Engineer: The target is a type II toxin-antitoxin system HigB family toxin from an Acidobacteriota bacterium.

Target sequence: MYTISRRKLREFWEKKENTGSTAVLDAWYKAMDGGEWRNISDLRETFPHADLVGRCTVFNVGGNKFRIIAYINFRTQRCYILHVLTHKENDREAWKKDCGC

Starting minibinder: SIEELVLSTLAEFSAIIKHIDEEDENVVEDIVEIIERNPELAELIYRLTVRKYNEAIERNIKRSRERVRRLRKLLRKFREKFRKFKEANQ

Computed backbone of the complex, before any changes:
């Protein structure tokens, strides 16, 4: 699924406090970008813990250390990365506004 | 309800328009698709999209002007140092 963009992930892992995230986030990107899914049930075959929260899909990456908040359009096969968060950077209210909750 | 449909459409638009600085043609394609699905919001989405692209254009013009200014300052500094080098080798 065309994933927009690896730049958002790179900006996150290039921060000093986040350098341990590079491998797991890039692996997520490659899996997301290289795959094709018709709906959330199909997506969960590859990402069993992907959660639908309002209009967003939430991914736990690196065993729950990192979260990716994305808008996925299954019709166009595009994934828009909205936020990349650490467990410590949990700004629950800010990203939920983007998701209609 | 109509309110829920409008809010849903604007939220979808908001998620996509946040990626305007990626300079990706798919951003444009997805905005046009929203317009085609929601003709009653087409004029609003059009005006917001034009404003966002104009804002991105202005940011890039300003950044380019600042970069040009920095390069000109460095060239001036180099020419001054070379002038001093030439004076020292008389």
């Amino acid at each position: 699924m065309y994933t927009i963009s690896r730049r958002k992930l790179r900006e996150f892992w290039e921060k000093k406090e986040n350098t341990g995230s590079t491998a797991v986030l890039d692996a997520w990107y490659k899996a997301m970008d290289g795959g094709e899914w018709r709906n959330i049930s199909d997506l969960r075959e590859t990402f069993p813990h992907a959660d639908l929260v309002g209009r967003c899909t939430v991914f736990n990456v690196g065993g729950n250390k990192f979260r990716i908040i994305a808008y996925i359009n299954f019709r166009t096969q595009r994934c828009y990365i909205l936020h990349v968060l650490t467990h410590k950077e949990n700004d629950r209210e800010a990203w939920k506004k983007d998701c209609g909750c | 309800s109509i309110e829920e449909l409008v809010l849903s459409t604007l939220a979808e638009f908001s998620a996509i328009i946040k990626h305007i600085d990626e300079e990706d043609e798919n951003v444009v394609e997805d905005i046009v698709e929203i317009i085609e699905r929601n003709p009653e919001l087409a004029e609003l989405i059009y005006r917001l999209t034009v404003r966002k692209y104009n804002e991105a254009i202005e940011r890039n013009i300003k950044r380019s002007r600042e970069r040009v200014r920095r390069l000109r300052k460095l060239l001036r500094k180099f020419r001054e140092k070379f002038r001093k080098f030439k004076e020292a080798n008389q």

All structures and outcomes here are computed, not measured.

Does E22Q outperform its parent, the starting design, at binding?

Analyst: No, it is predicted to underperform, so the parent stays. Binder Glu22, on helix 1, rests against target Ile4 and Ser5 and hydrogen-bonds to Ser5. Glutamine has a similar shape, so the lost charge may matter, but the variant cannot be placed reliably.

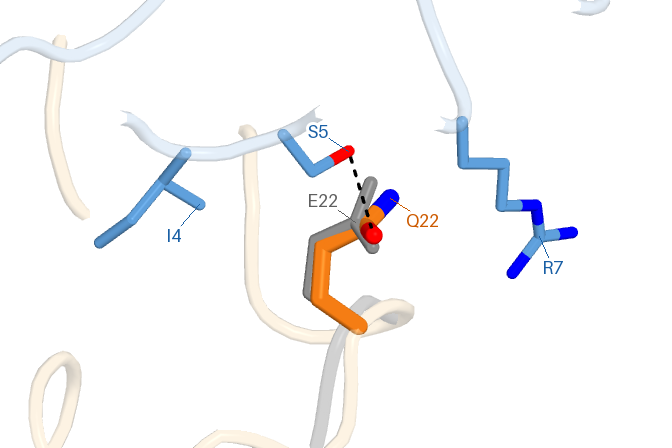
E22Q beside target Ile4, Ser5 and Arg7, with the old side chain gray, the new one orange and target residues blue. In every panel, a dashed line is a polar contact in that particular model; the text counts only contacts that most of the models share.

Engineer: Is E22Y good or bad for binding?

Analyst: Very bad, by prediction, and it is dropped. A bulky ring replaces the acid beside target Ser5, though the pose is too uncertain to show its contacts.

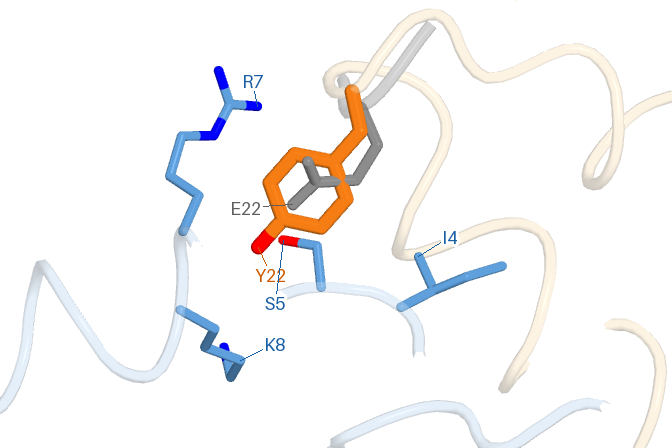
E22Y with target Ile4, Ser5, Arg7 and Lys8.

Engineer: Characterise the binding outcome of A15I.

Analyst: Improved binding is predicted, making this the parent. On helix 1, binder Ala15 touches target Tyr71 and Leu82, whereas isoleucine meets Arg55 and Tyr71. The larger hydrophobic side chain probably fills this space better.

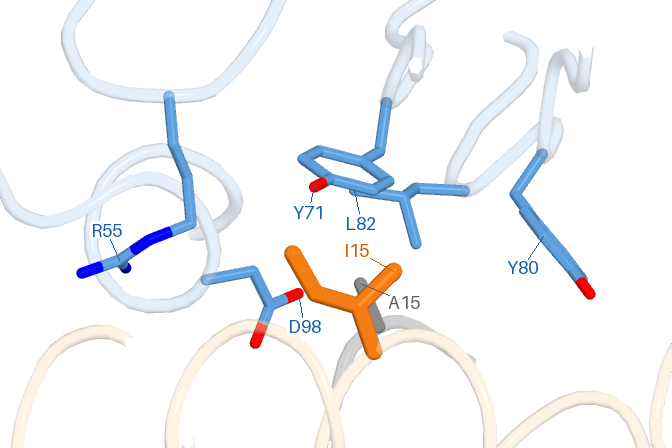
A15I among target Arg55, Tyr71 and Leu82.

Engineer: Gain, loss or no change from H19F/K73R?

Analyst: A predicted gain, and both mutations carry forward. Binder His19, on helix 1, touches target Ile4 and Tyr80 and hydrogen-bonds to the Ile81 backbone. Phenylalanine instead lies against Tyr80, Ile81 and Leu82, a patch that plausibly suits a nonpolar ring. Binder Asp30 also gains a hydrogen bond to target Thr76. Binder position 73, on helix 4, has no lasting contact before or after, but this step cannot separate the mutations.

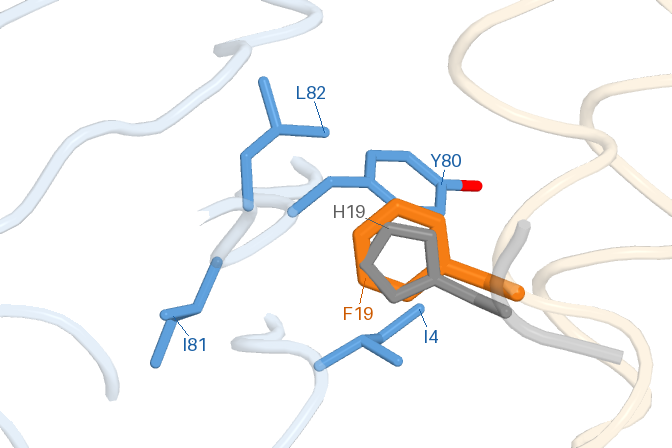
H19F with target Ile4, Tyr80, Ile81 and Leu82.

Engineer: Does F19D outperform the parent?

Analyst: No, it is expected to bind far less well and is discarded. Aspartate touches target Ile4 and Tyr80 and forms a salt bridge with Lys8, but leaves Ile81 and Leu82. The charge pair apparently cannot replace the ring's packing.

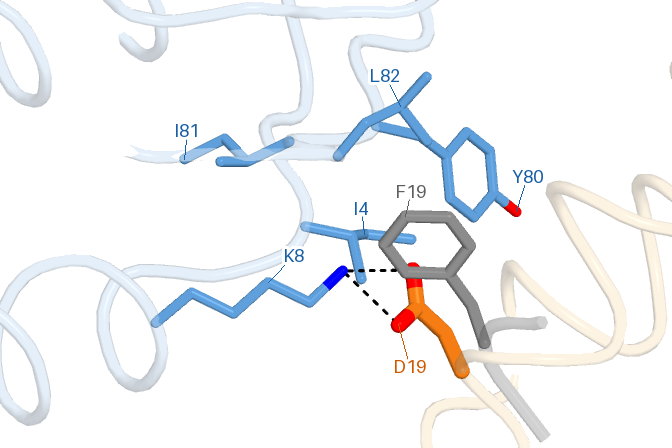
F19D with target Ile4, Lys8, Tyr80, Ile81 and Leu82.

Engineer: Good or bad for binding: A11I/E22H?

Analyst: Bad, as modelled, so neither stays. On helix 1, binder Ile11 keeps alanine's contact with target Arg55 and adds Gly100. Binder His22 still meets target Ile4 and Ser5, but only hydrogen-bonds to Arg7, where this parent's glutamate forms a salt bridge. That may be the cost, though either mutation could contribute.

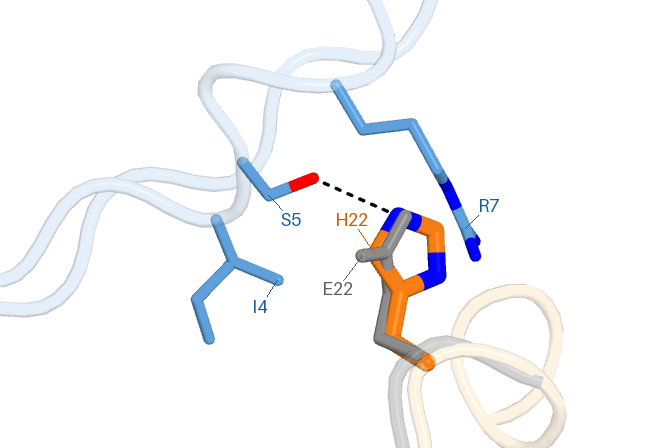
E22H beside target Ile4, Ser5 and Arg7.

Engineer: How would you characterise E29L?

Analyst: Predicted binding is essentially unchanged, and the parent stays. Binder Glu29, on helix 2, forms a salt bridge with target Arg78, which leucine only grazes. The bridge seems dispensable, perhaps because binder Asp30 also pairs with that arginine.

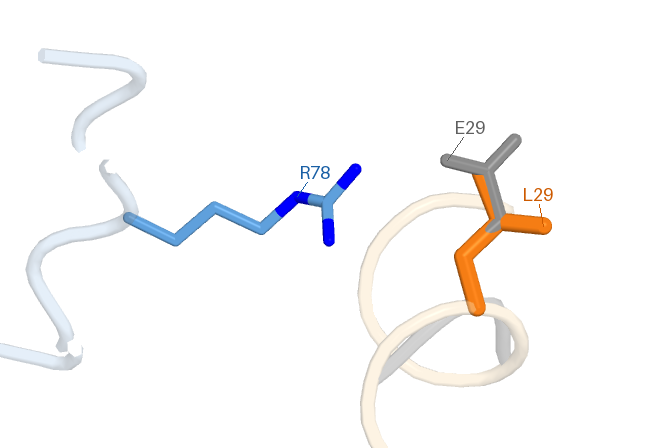
E29L beside target Arg78.

Engineer: Gain, loss or no change from V27I/D30E?

Analyst: A predicted loss, so both are dropped. On helix 2, binder Ile27 rests on target Tyr80, which valine only brushes. Binder Glu30 keeps aspartate's polar bonds to target Thr76, Arg78 and Tyr80 and adds Asn73, but loses packing against Arg78. These contacts do not clearly explain the loss.

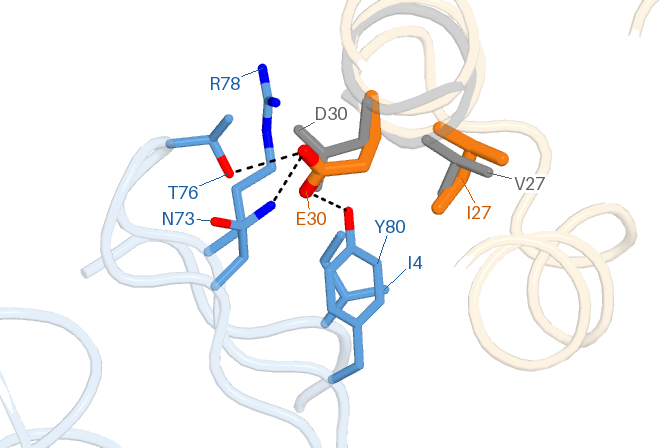
V27I/D30E with target Asn73, Thr76, Arg78 and Tyr80.

Engineer: Does N26A outperform the parent at binding?

Analyst: No, they are predicted to perform alike, and asparagine stays. Binder Asn26, on helix 2, hydrogen-bonds to target Tyr2 and Arg78. Alanine keeps the packing against both without those bonds, suggesting they add little.

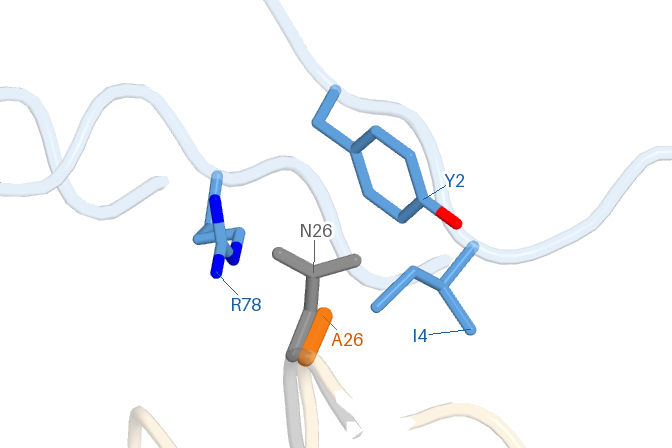
N26A with target Tyr2, Ile4 and Arg78.

Engineer: Is N26P good or bad?

Analyst: Very bad for predicted binding, and it is rejected. Proline still touches target Tyr2 and Arg78, but packing is lost between binder Ile15 and target Leu82, and between binder Asp30 and target Tyr80. Since alanine is tolerated, proline's constrained backbone and missing amide hydrogen may disturb helix 2.

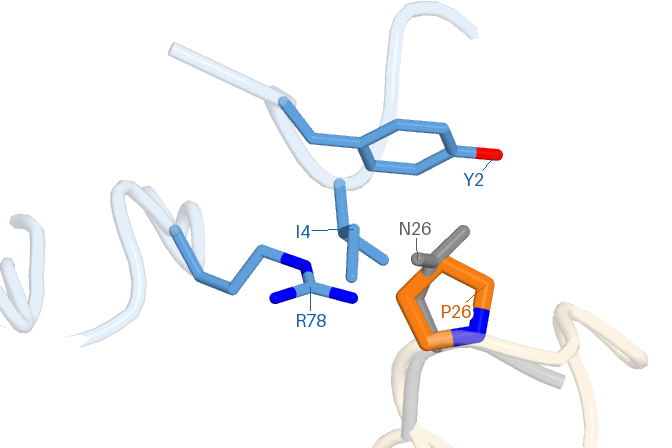
N26P with target Tyr2, Ile4 and Arg78.

Engineer: Characterise the outcome of K18Y.

Analyst: Impaired binding is predicted, so lysine remains. Binder Lys18, on helix 1, forms a salt bridge with target Asp98, while tyrosine finds no lasting partner. That charge pair appears useful.

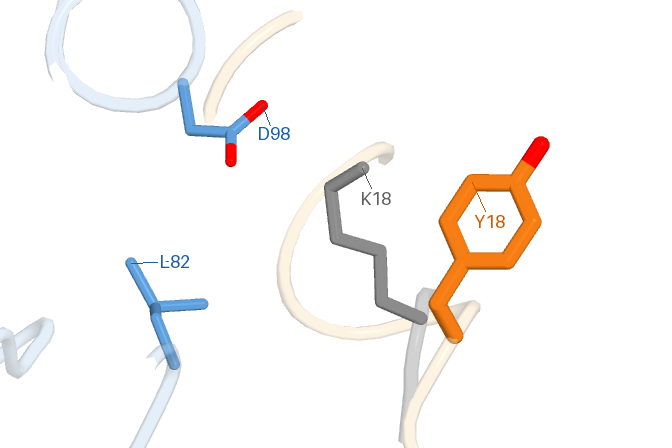
K18Y near target Leu82 and Asp98.

Engineer: Gain, loss or no change from E22T?

Analyst: A large predicted loss, leaving the parent in place. Threonine keeps the contact with target Ile4 but loses the Ser5 hydrogen bond and Arg7 salt bridge, probably because it is short and uncharged.

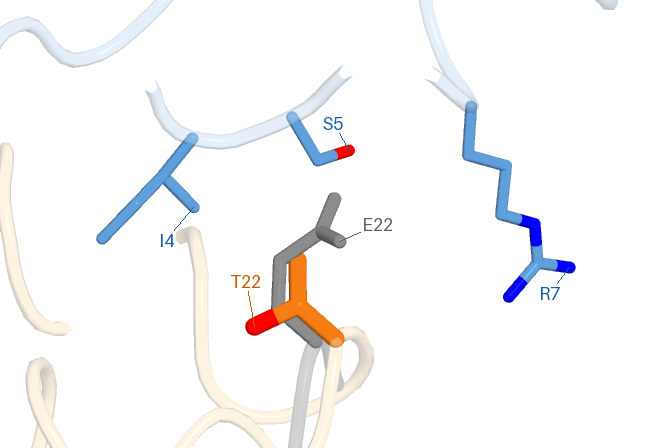
E22T beside target Ile4, Ser5 and Arg7.

Engineer: Does F19Y/E22W outperform the parent?

Analyst: No, it is predicted to underperform badly and is set aside. The binder shifts, and its Tyr19 leaves target Tyr80 and Ile81, hydrogen-bonding to Lys8, His83 and Asp98. Binder Trp22 holds none of glutamate's contacts. Either mutation could drive the move.

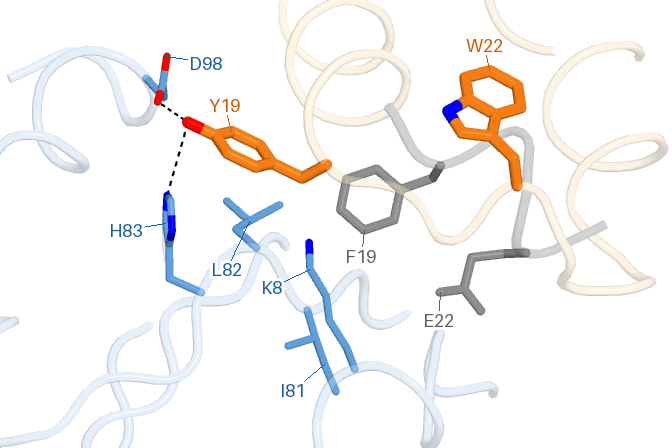
F19Y/E22W, with the old binder overlaid on the new pose, near target Lys8, Leu82, His83 and Asp98.

Engineer: Good or bad for binding: F19L?

Analyst: Very bad, as computed, so phenylalanine stays. No dependable pose emerges. Hydrophobicity alone seems insufficient, and covering target Tyr80, Ile81 and Leu82 may take a broad, flat ring.

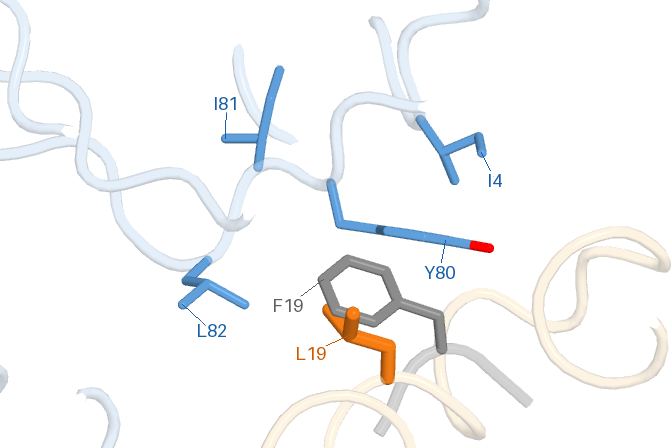
F19L with target Ile4, Tyr80, Ile81 and Leu82.

Engineer: What is the binding outcome of F19E/D30K?

Analyst: Severely impaired binding is predicted, and neither is kept. The new contacts are uncertain. Glutamate puts charge where the binder's ring meets hydrophobic residues, and lysine replaces an acid paired with target Arg78. Both could hurt.

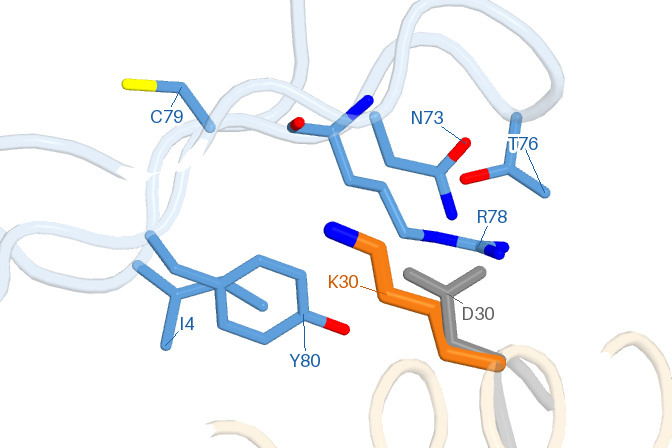
D30K, overlaid on the parent's pose, near target Thr76, Arg78 and Tyr80.

Engineer: Gain, loss or no change from D24E/R37M?

Analyst: A large predicted loss, so the parent stands. In a binder loop, Glu24 keeps aspartate's contacts with target Tyr2 and adds Ile4. On helix 2, binder Met37 removes a like charge beside target Arg75, but also most of the packing there. Elsewhere, binder Glu12, Ile16 and Asp30 lose links to target Arg75, Tyr71 and Thr76, respectively, which may outweigh any local benefit.

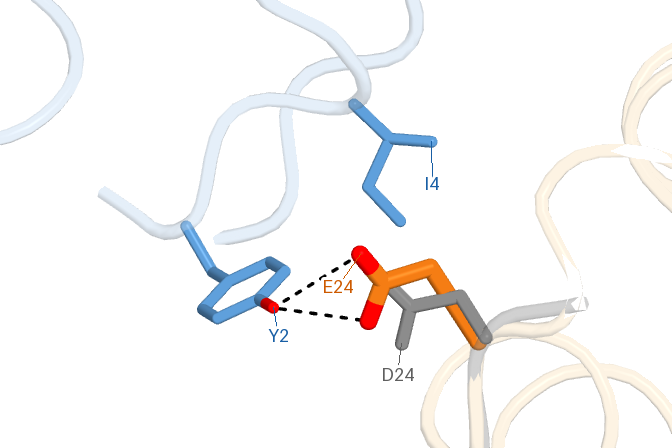
D24E beside target Tyr2 and Ile4.

Engineer: Does I61R outperform the parent at binding?

Analyst: Yes, by a wide predicted margin, and it becomes the parent. Binder position 61, on helix 3, has no lasting target contact with either side chain, so the contacts do not explain this gain.

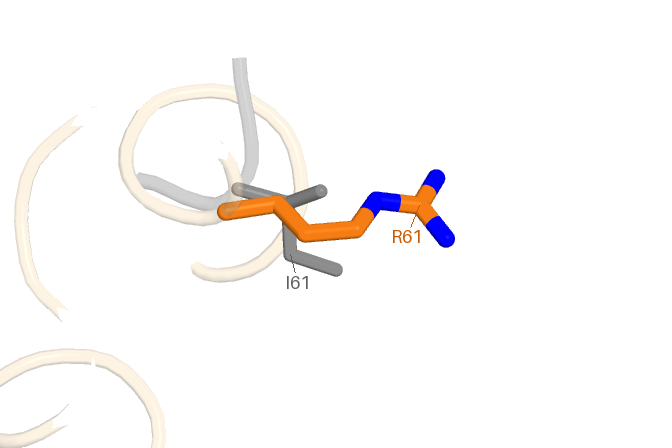
I61R, with no target residue near enough to draw.

Engineer: Is I15D/I16L good or bad for binding?

Analyst: Very bad, by prediction, and both are dropped. Binder Asp15 gains a salt bridge with target Arg55 but loses Leu82. Next to it, binder Leu16 keeps target Tyr80 but loses Tyr71. Reduced hydrophobic packing is a plausible cause, though neither mutation is isolated.

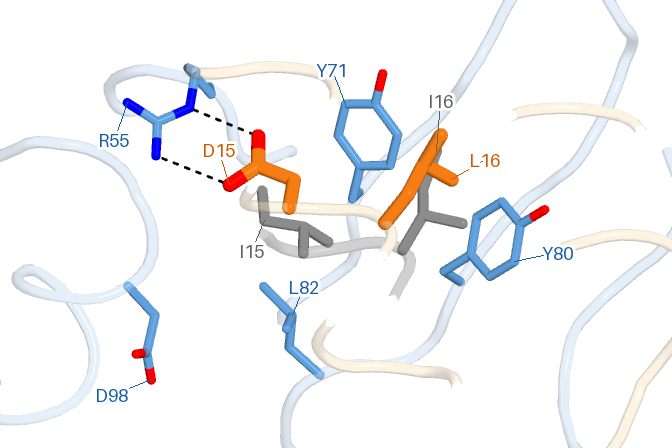
I15D/I16L among target Arg55, Tyr71, Tyr80 and Leu82.

Engineer: Which design is best overall?

Analyst: The one carrying A15I/H19F/I61R/K73R, which is predicted to bind far better than the start.

Its sequence: SIEELVLSTLAEFSIIIKFIDEEDENVVEDIVEIIERNPELAELIYRLTVRKYNEAIERNRKRSRERVRRLRRLLRKFREKFRKFKEANQ

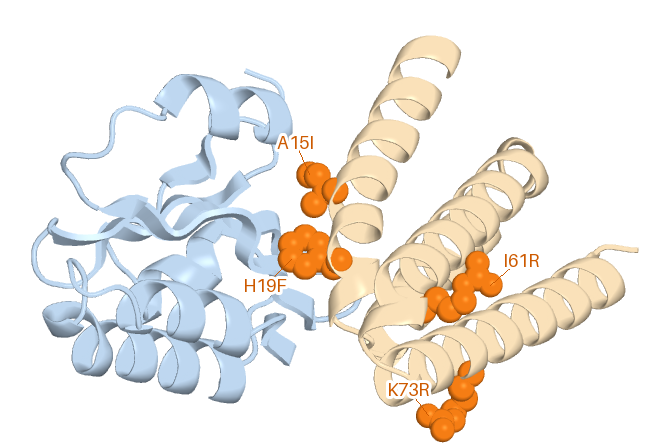
The final complex, with the target pale blue, the binder pale orange and the mutated side chains as orange spheres.

Engineer: What does this target want from a binder?

Analyst: The predictions favor a hydrophobic centre on helix 1, with binder Ile15, Ile16 and Phe19 covering the target's strand residues Tyr71, Tyr80, Ile81 and Leu82. Around it they favor matched charges: binder Glu22 reaching target Ser5 and Arg7, binder Lys18 facing target Asp98, and probably binder Asp30 facing target Arg78, though that aspartate is never changed alone. Binder Arg61 is also strongly favored, without an evident contact.

Binder position 26 tolerates alanine and position 29 tolerates leucine. The predictions argue against proline at 26, replacing the binder's Glu22 or Phe19, and putting acids in the hydrophobic centre, even when they gain a salt bridge.